Reading the interface of a minibinder for a Gemmataceae DUF2383 protein

The binder covers a helical surface of a DUF2383 domain-containing protein from Gemmataceae. A tryptophan and a phenylalanine lie near the middle of this surface, with a glutamine and a histidine alongside. Alanines, threonines and a leucine make up one end, and charged side chains border the other.

Target sequence: MSTATHETMTCDTDALNSLLRGELSAVETYTQAMGKFDDPEVVAELQKIRDEHSRAVRELRDHVITFGGAPAESSEVWGTFTATVTATAKALGPATVLAALRQGEEHGIGAYEDALHNEDIHPDCHRMIRGDLLPACRRHVEGLNHLLGCSHHD

Starting binder sequence: SLSEVEELIEEIEEIIAYAKQGYVPPYAASNPPPPPPPPSTMSPEELARYIDLMEDQRDLVEEALEELEQ

A model of the two together, with the target as the first chain:
């Protein structure tokens, strides 16, 4: 009976927690960034993105628990990224904040792409990443580009 | 202002330097005061991704500084 039990318990939960810490940082960062804008369209878009990151936190947490790990409860050192974005808003203003958020999303895309090549992550987690979490990050980049006035094509 | 941007760049560079040495970067004061930094518990892969992001943030701020000086 060991094969089925072993497969159910075999998942690199440290890798999932690394992704979870990144998503916790994203929730914190978007929460701070929303306070820097007056335009309701911008605030609504940032809030939508934040809510999608909050969902990613819940999904990653549930997968860590399912595979016997202890889910990360804070962004830990990634909180310094949040502080950097907040300081950028004070020093340089809101357009630079949107670019900083986009850099965060692009690094999240890279982290999810790396996770898809991690054979020690359970296939259920790969399906969640491929079908949901990674596409969401790509949409967030597109949304931030739209707010910046940049488009992929004219 | 220019001085605020230069201070931000220096702060980011210090964060990067600590991370490259394997220490938890210093964290800006908050409410409540931050605890003493622990030794880093990040995997080499997570730490590398963290460093790459912080280097990109520094570069973004440096580009913005150059625009202000124009």
């Amino acid at each position: 009976m060991s094969t089925a039990t072993h497969e159910t318990m075999t998942c690199d939960t440290d890798a999932l927690n690394s992704l979870l810490r990144g998503e916790l940082s994203a929730v914190e960062t978007y929460t701070q960034a929303m306070g820097k804008f007056d335009d309701p369209e911008v605030v609504a878009e940032l809030q939508k993105i934040r809510d999608e990151h909050s969902r990613a936190v819940r999904e990653l947490r549930d997968h860590v628990i399912t595979f016997g790990g202890a889910p990360a409860e804070s962004s830990e050192v990634w909180g310094t990224f949040t502080a950097t974005v907040t300081a950028t808003a004070k020093a340089l203003g809101p357009a630079t904040v949107l670019a900083a958020l986009r850099q965060g999303e692009e690094h999240g895309i890279g982290a999810y792409e790396d996770a898809l090549h991690n054979e020690d992550i359970h296939p259920d987690c790969h399906r969640m990443i491929r079908g949901d979490l990674l596409p969401a990050c790509r949409r967030h980049v597109e949304g931030l580009n739209h707010l910046l006035g940049c488009s992929h094509h004219d | 202002s220019l001085s605020e941007v230069e201070e931000l760049i220096e702060e980011i560079e210090e964060i990067i330097a600590y991370a490259k040495q394997g220490y938890v970067p210093p964290y800006a004061a908050s409410n409540p005061p931050p605890p003493p930094p622990p030794p880093s518990t990040m995997s080499p892969e997570e730490l590398a991704r963290y460093i790459d992001l912080m280097e990109d943030q520094r570069d973004l701020v440096e580009e913005a500084l150059e625009e202000l000086e124009q």

The 70-residue binder has two helices joined by a proline-rich loop. Helix 1 lies along the target from Thr84 to Leu92, while helix 2 runs from target Arg21 and Asp114, across Trp78 and Phe81, to Leu92. Residues numbered above 70 always belong to the target, and lower numbers belong to the binder unless labelled otherwise.

All structures and binding outcomes here are computed rather than measured. Each design is made from, and compared with, the best sequence so far, called the parent sequence.

Design 1. E4D/L8R/L60H greatly reduces predicted binding. Leu60 in helix 2 nestles among Thr96, Ala99, Ala100 and Gln103, whereas histidine keeps only Gln103, and nearby Gln57 loses backbone-mediated hydrogen bonds. In helix 1, Arg8 brings a charge against Ala87 and Thr88, while Asp4 remains peripheral. Losing either nonpolar leucine could explain the drop.

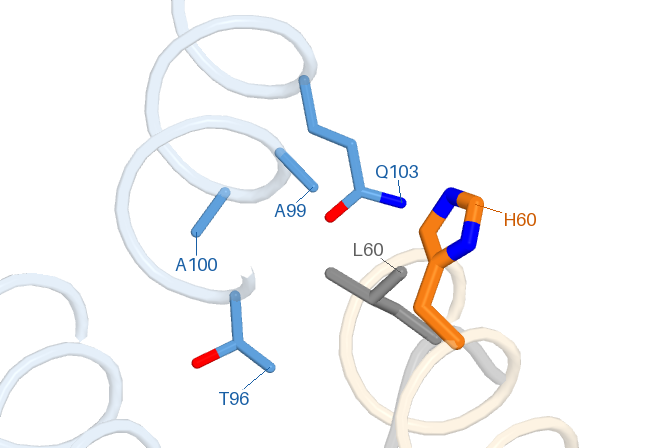
L60H beside target Thr96, Ala99, Ala100 and Gln103, with the old side chain gray, the new one orange and target residues blue. The close-ups each come from a single predicted structure, whose polar contacts are dashed; the text goes by what most predictions agree on, which may be fewer bonds.

Design 2. With I15H/E46Y/D56T, predicted binding is sharply reduced. Glu46 in helix 2 forms a salt bridge with target Arg21 and a hydrogen bond to Trp78, and the uncharged tyrosine makes neither. Thr56 touches His107 without the hydrogen bond that aspartate supplies. His15 gains contact with Thr80, apparently too little to offset these polar losses.

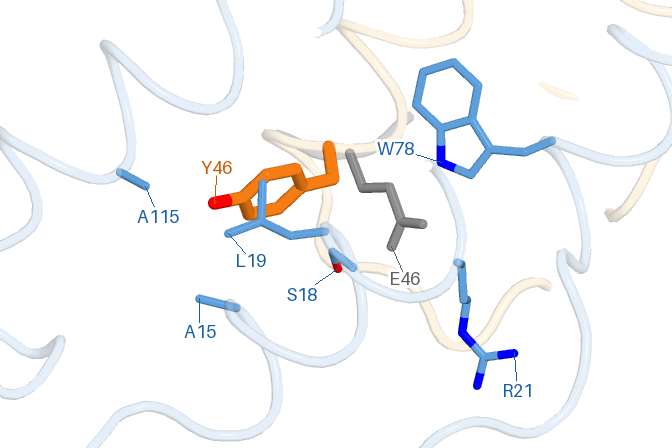
E46Y with target Ser18, Arg21 and Trp78.

Design 3. L8H/R49I/L53Y reduces predicted binding severely. The binder cannot be placed reliably, so only the old contacts offer clues. Leu53 sits amid Trp78, Phe81, Gln103, Gly104 and His107, where tyrosine may be too bulky. Isoleucine cannot reproduce the Arg49 salt bridge to Asp114, and histidine makes position 8 more polar.

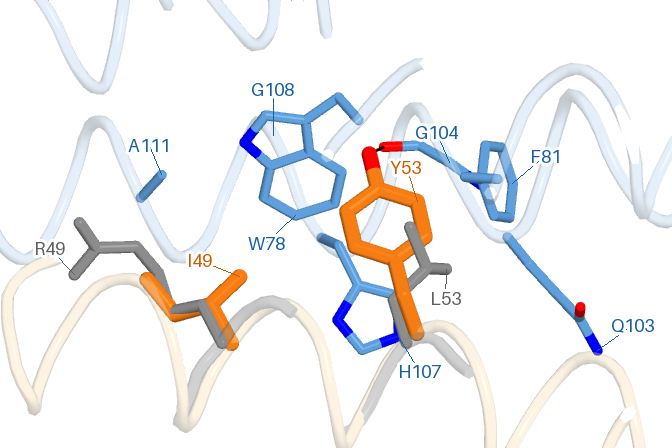
L53Y and R49I among target Trp78, Phe81, His107 and Ala111.

Design 4. V5A/P32F/P33N improves predicted binding. Val5 in helix 1 meets Ala91 and Leu92, and the smaller alanine keeps only Leu92. However, Ser1 gains a backbone-to-backbone hydrogen bond with Ala91 and Leu68 reaches Leu92, although Tyr27 leaves Thr80. Less bulk may let the helix ends settle closer, but the loop substitutions could also contribute without touching the target. This design becomes the parent sequence.

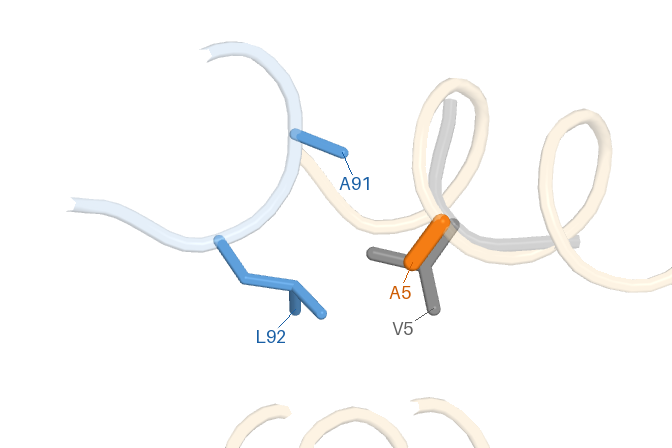
V5A next to target Ala91 and Leu92.

Design 5. After S1F/N31L/L60N, predicted binding is greatly reduced. No dependable model of the complex emerges. Short, polar asparagine probably fills the Leu60 site poorly, and phenylalanine might disturb the backbone bond between position 1 and Ala91. Asn31, in the loop, has no stable contact to lose.

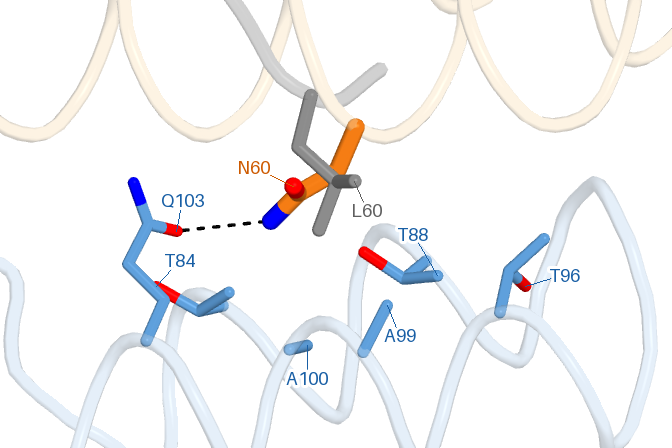
L60N with target Thr96, Ala99, Ala100 and Gln103.

Design 6. R49E/D52T/L68H reduces predicted binding. Arg49 in helix 2 pairs with Asp114 and rests against Trp78 and Ala111. Glutamate instead puts a negative charge near that aspartate, probably turning attraction into repulsion. His68 also gives up Leu92, and Thr52 loses a faint contact with His107, so the charge reversal may not act alone.

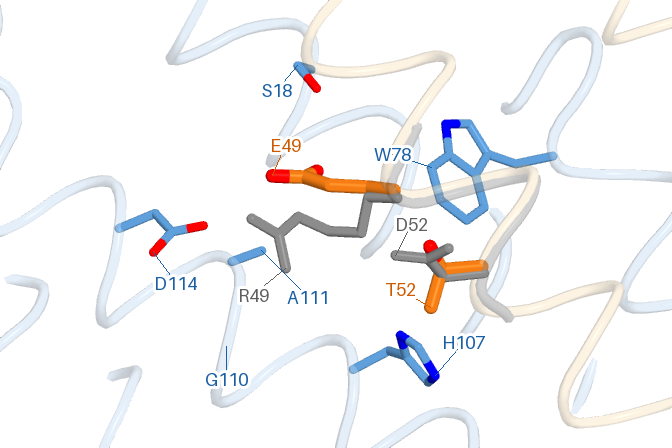
R49E and D52T near target His107, Ala111 and Asp114.

Design 7. For P37H/D52H/V61L, predicted binding is strongly reduced. Val61 in helix 2 sits against Leu92, which the larger leucine only grazes. Neither new histidine holds a target contact, and the residues they replace offer little or none. These small contact changes do not explain so large a loss.

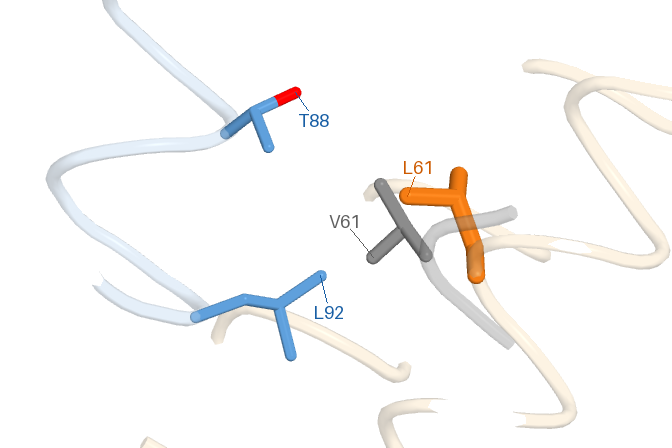
V61L beside target Thr88 and Leu92.

Design 8. Y50I/D52Q/M54H leaves predicted binding essentially unchanged. In helix 2, Ile50 preserves the tyrosine's contact with Val77 and Trp78 but cannot hydrogen-bond to Thr80. His54 now bonds to that threonine while keeping the methionine's contact with Phe81, which may compensate. Gln52 leans on His107, and Leu68 slips away from Leu92. These substitutions are not carried forward.

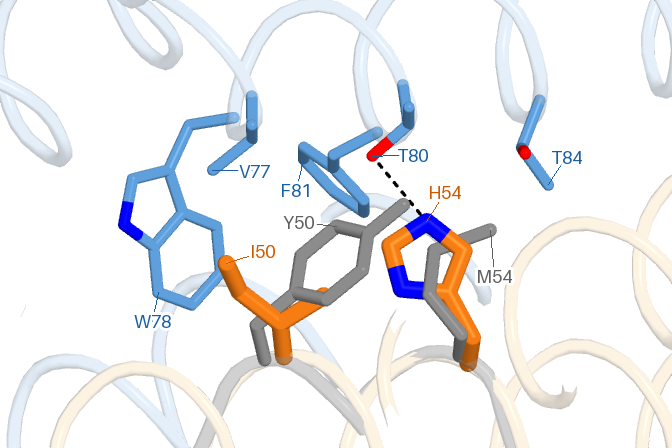
Y50I and M54H with target Val77, Trp78, Thr80 and Phe81.

Design 9. With S3A/A28G/D52S, predicted binding is about the same. Position 3 in helix 1 and position 28 in the loop have no lasting target contact, and Ser52 brushes His107 much as aspartate does. Loop residues Val24, Tyr27 and Thr41 pick up contacts without evident benefit, so the parent sequence stays.

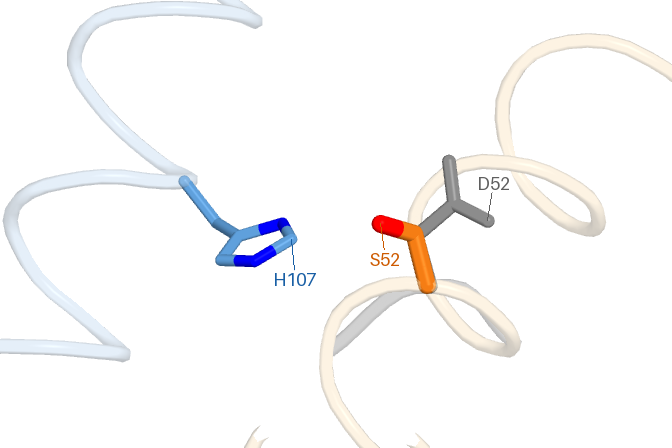
D52S next to target His107.

Design 10. M42I/R49S/L60Q greatly reduces predicted binding. Gln60 hydrogen-bonds to Gln103 and the backbone of Thr96 and Ala100, but Gln57 loses bonds to Ala100 and Gln103, suggesting that the glutamines compete. Ser49 trades the Asp114 salt bridge for a hydrogen bond to His107, while loop residue 42 keeps Val77. New hydrogen bonds need not repay the interactions they displace.

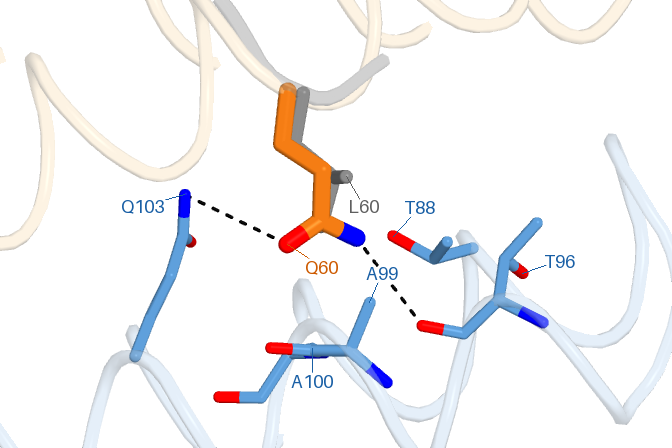
L60Q among target Thr96, Ala99, Ala100 and Gln103.

Design 11. Under F32L/E46R/Y50F, predicted binding is reduced. Arg46 still touches target Ser18 but lacks the glutamate's hydrogen bonds and its salt bridge with target Arg21, whose charge it now shares. That seems the likeliest cost. Phe50 loses the hydrogen bond to Thr80 while retaining the ring contacts, and loop position 32 stays off the target.

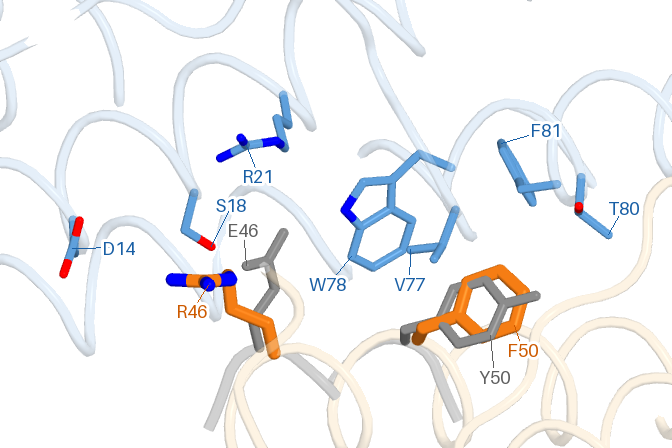
E46R and Y50F with target Ser18, Arg21, Trp78 and Thr80.

Design 12. L8M/Y50L/L53S reduces predicted binding by a wide margin. Ser53 hydrogen-bonds to His107 and still meets Trp78 and Phe81, but no longer reaches Gln103 or Gly104, probably leaving the centre underfilled. Gln57 also loses its hold on Ala100. Leu50 gives up the Thr80 hydrogen bond, whereas Met8 retains the leucine's partners.

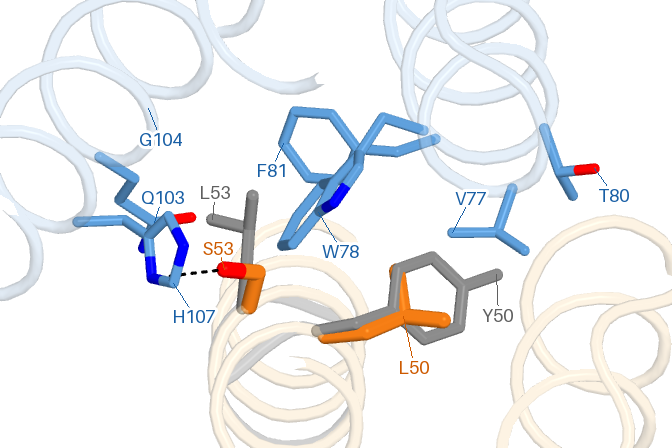
L53S and Y50L near target Val77, Trp78, Phe81 and His107.

Design 13. L8A/I15L/D52V gives reduced predicted binding. Leu8 in helix 1 covers Ala87 and Thr88, while alanine scarcely reaches Ala87, so less nonpolar surface is presumably buried. Val52 loses a marginal contact with His107. Closer contact between Leu15 and Thr80, along with new loop contacts, does not make up the difference.

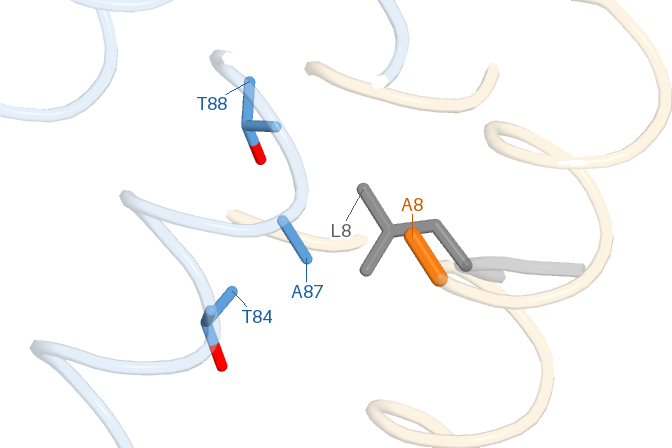
L8A beside target Thr84, Ala87 and Thr88.

Design 14. With I12L/P25L/P38E, predicted binding is improved. Leu12 in helix 1 meets Thr84 as isoleucine does, and loop positions 25 and 38 have no stable contact before or after. The gains appear at other loop residues: Val24 settles against Val77, and Tyr27 against Gly79 and Thr80. Removing prolines may free the backbone to fit better, although no substitution is tested alone. This design becomes the parent sequence.

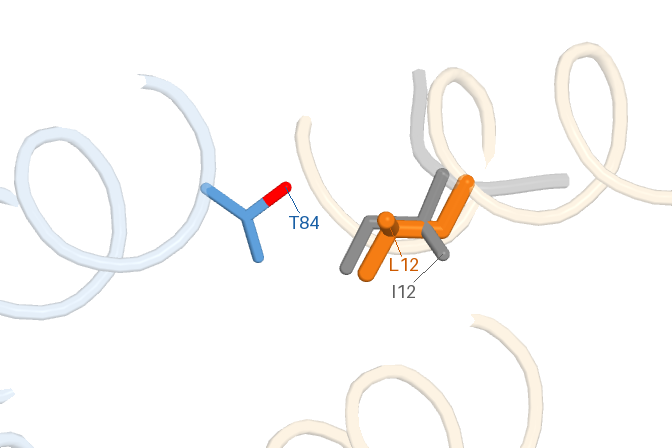
I12L next to target Thr84.

Design 15. Y50R/D52F/D56A sharply reduces predicted binding. Arg50 keeps Trp78 but loses Val77 and Thr80, suggesting that a flexible, charged chain is a poor substitute for the ring. Ala56 cannot hydrogen-bond to His107, and Phe52 finds no lasting partner. The disturbance extends along helix 2, with Glu46 releasing Trp78.

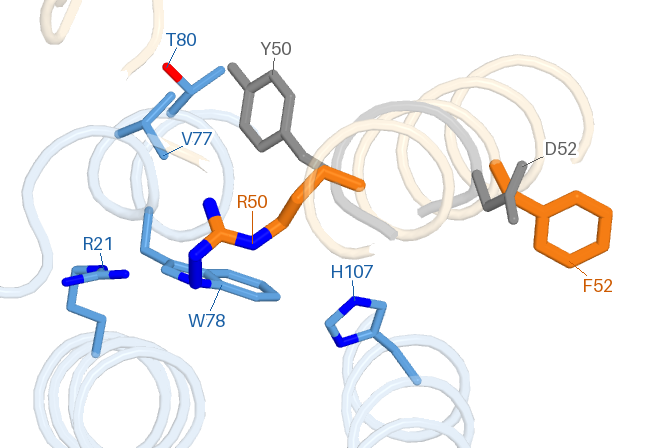
Y50R and D52F with target Val77, Trp78, Thr80 and His107.

Design 16. After E4A/Y27P/Y50F, predicted binding is effectively unchanged. Phe50 covers Val77, Trp78 and Thr80 without the tyrosine's hydrogen bond, so the hydroxyl appears dispensable. This also points to E46R as the likelier liability in design 11. Losing the Glu4 salt bridge to Lys90 and the Tyr27 loop contacts brings no clear net cost. The parent sequence is retained.

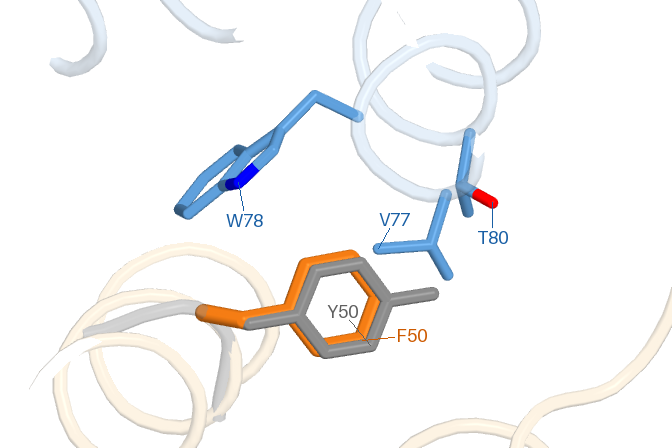
Y50F beside target Val77, Trp78 and Thr80.

Design 17. For R49L/Y50T/D56T, predicted binding is greatly reduced. Leu49 has no charge to pair with Asp114, the small Thr50 reaches only Trp78, and Thr56 lacks the hydrogen bond to His107. Met54 also parts from Phe81. The loop gains hydrogen bonds to Glu76, but these apparently cannot replace the grip of helix 2.

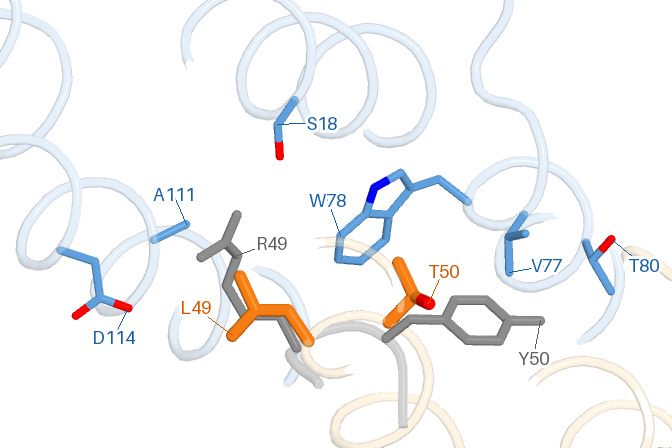
Y50T and R49L near target Val77, Trp78, Thr80 and Asp114.

Design 18. L12K/Q57Y/L68F severely reduces predicted binding. The binder's position is too uncertain to assign new contacts. In the parent sequence, Gln57 fits among Phe81, Thr84 and Ala100, bonding to the Ala100 backbone and Gln103, an arrangement that bulky tyrosine is unlikely to reproduce. A charged Lys12 near Thr84 or a larger Phe68 near Leu92 could add to the cost.

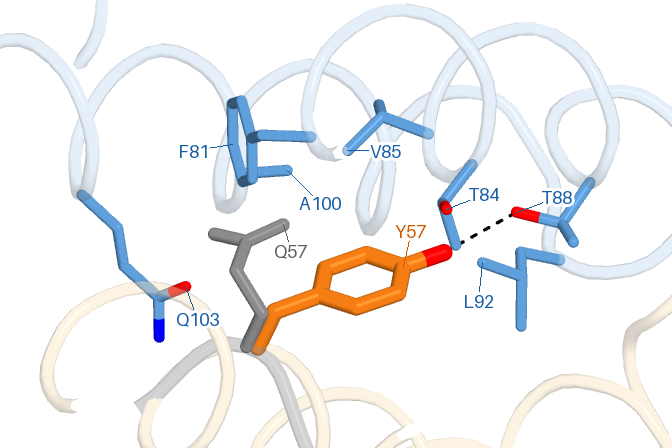
Q57Y among target Phe81, Thr84, Ala100 and Gln103.

Design 19. With E46L/D56N/A64M, predicted binding is strongly reduced. Leu46 touches Trp78 but forfeits the hydrogen bond to it and the salt bridge with target Arg21. Asn56 loses the His107 bond despite its similar size, hinting that the aspartate's charge matters. Tyr50 also loses its Thr80 bond, and the added reach of Met64 to Thr96 does not compensate.

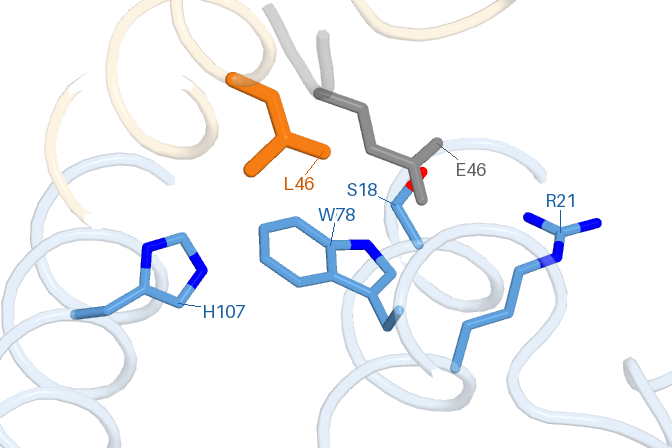
E46L with target Ser18, Arg21 and Trp78.

The best sequence overall is design 14, which carries V5A/I12L/P25L/P32F/P33N/P38E. Its predicted binding is greatly improved over the start, and its interface is modelled with confidence.

Final binder sequence: SLSEAEELIEELEEIIAYAKQGYVLPYAASNFNPPPPEPSTMSPEELARYIDLMEDQRDLVEEALEELEQ

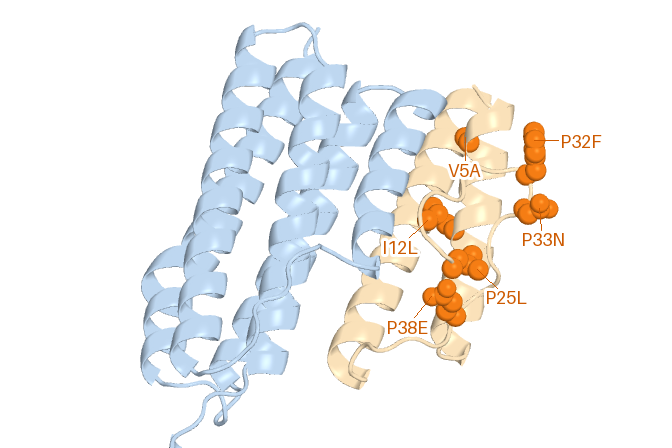
The whole final complex, with the target pale blue, the binder pale orange and side chains that differ from the start as orange spheres.

The predictions favor a binder whose helix 2 carries most of the interface, although the role of each position is inferred from grouped substitutions. They favor leucine at 53, against Trp78 and Phe81, and at 60, against Thr96, Ala99 and Ala100, with Gln57 hydrogen-bonding to the target between them. Position 50 suits a substantial hydrophobic side chain: tyrosine, phenylalanine or, at least alongside His54, isoleucine. Around this core, the preferred polar pairs are Glu46 with target Arg21, Arg49 with Asp114, and Asp56 with His107.

On helix 1, the predictions favor leucine at 8, and alanine at 5 and leucine at 12 in combination with a loop containing fewer prolines. They argue against removing or reversing the charges at 46, 49 and 56, putting polar residues at 53 or 60, crowding 53 or 57 with an aromatic ring, and using arginine or threonine at 50. Extra loop contacts are not expected to make up for losses at these positions.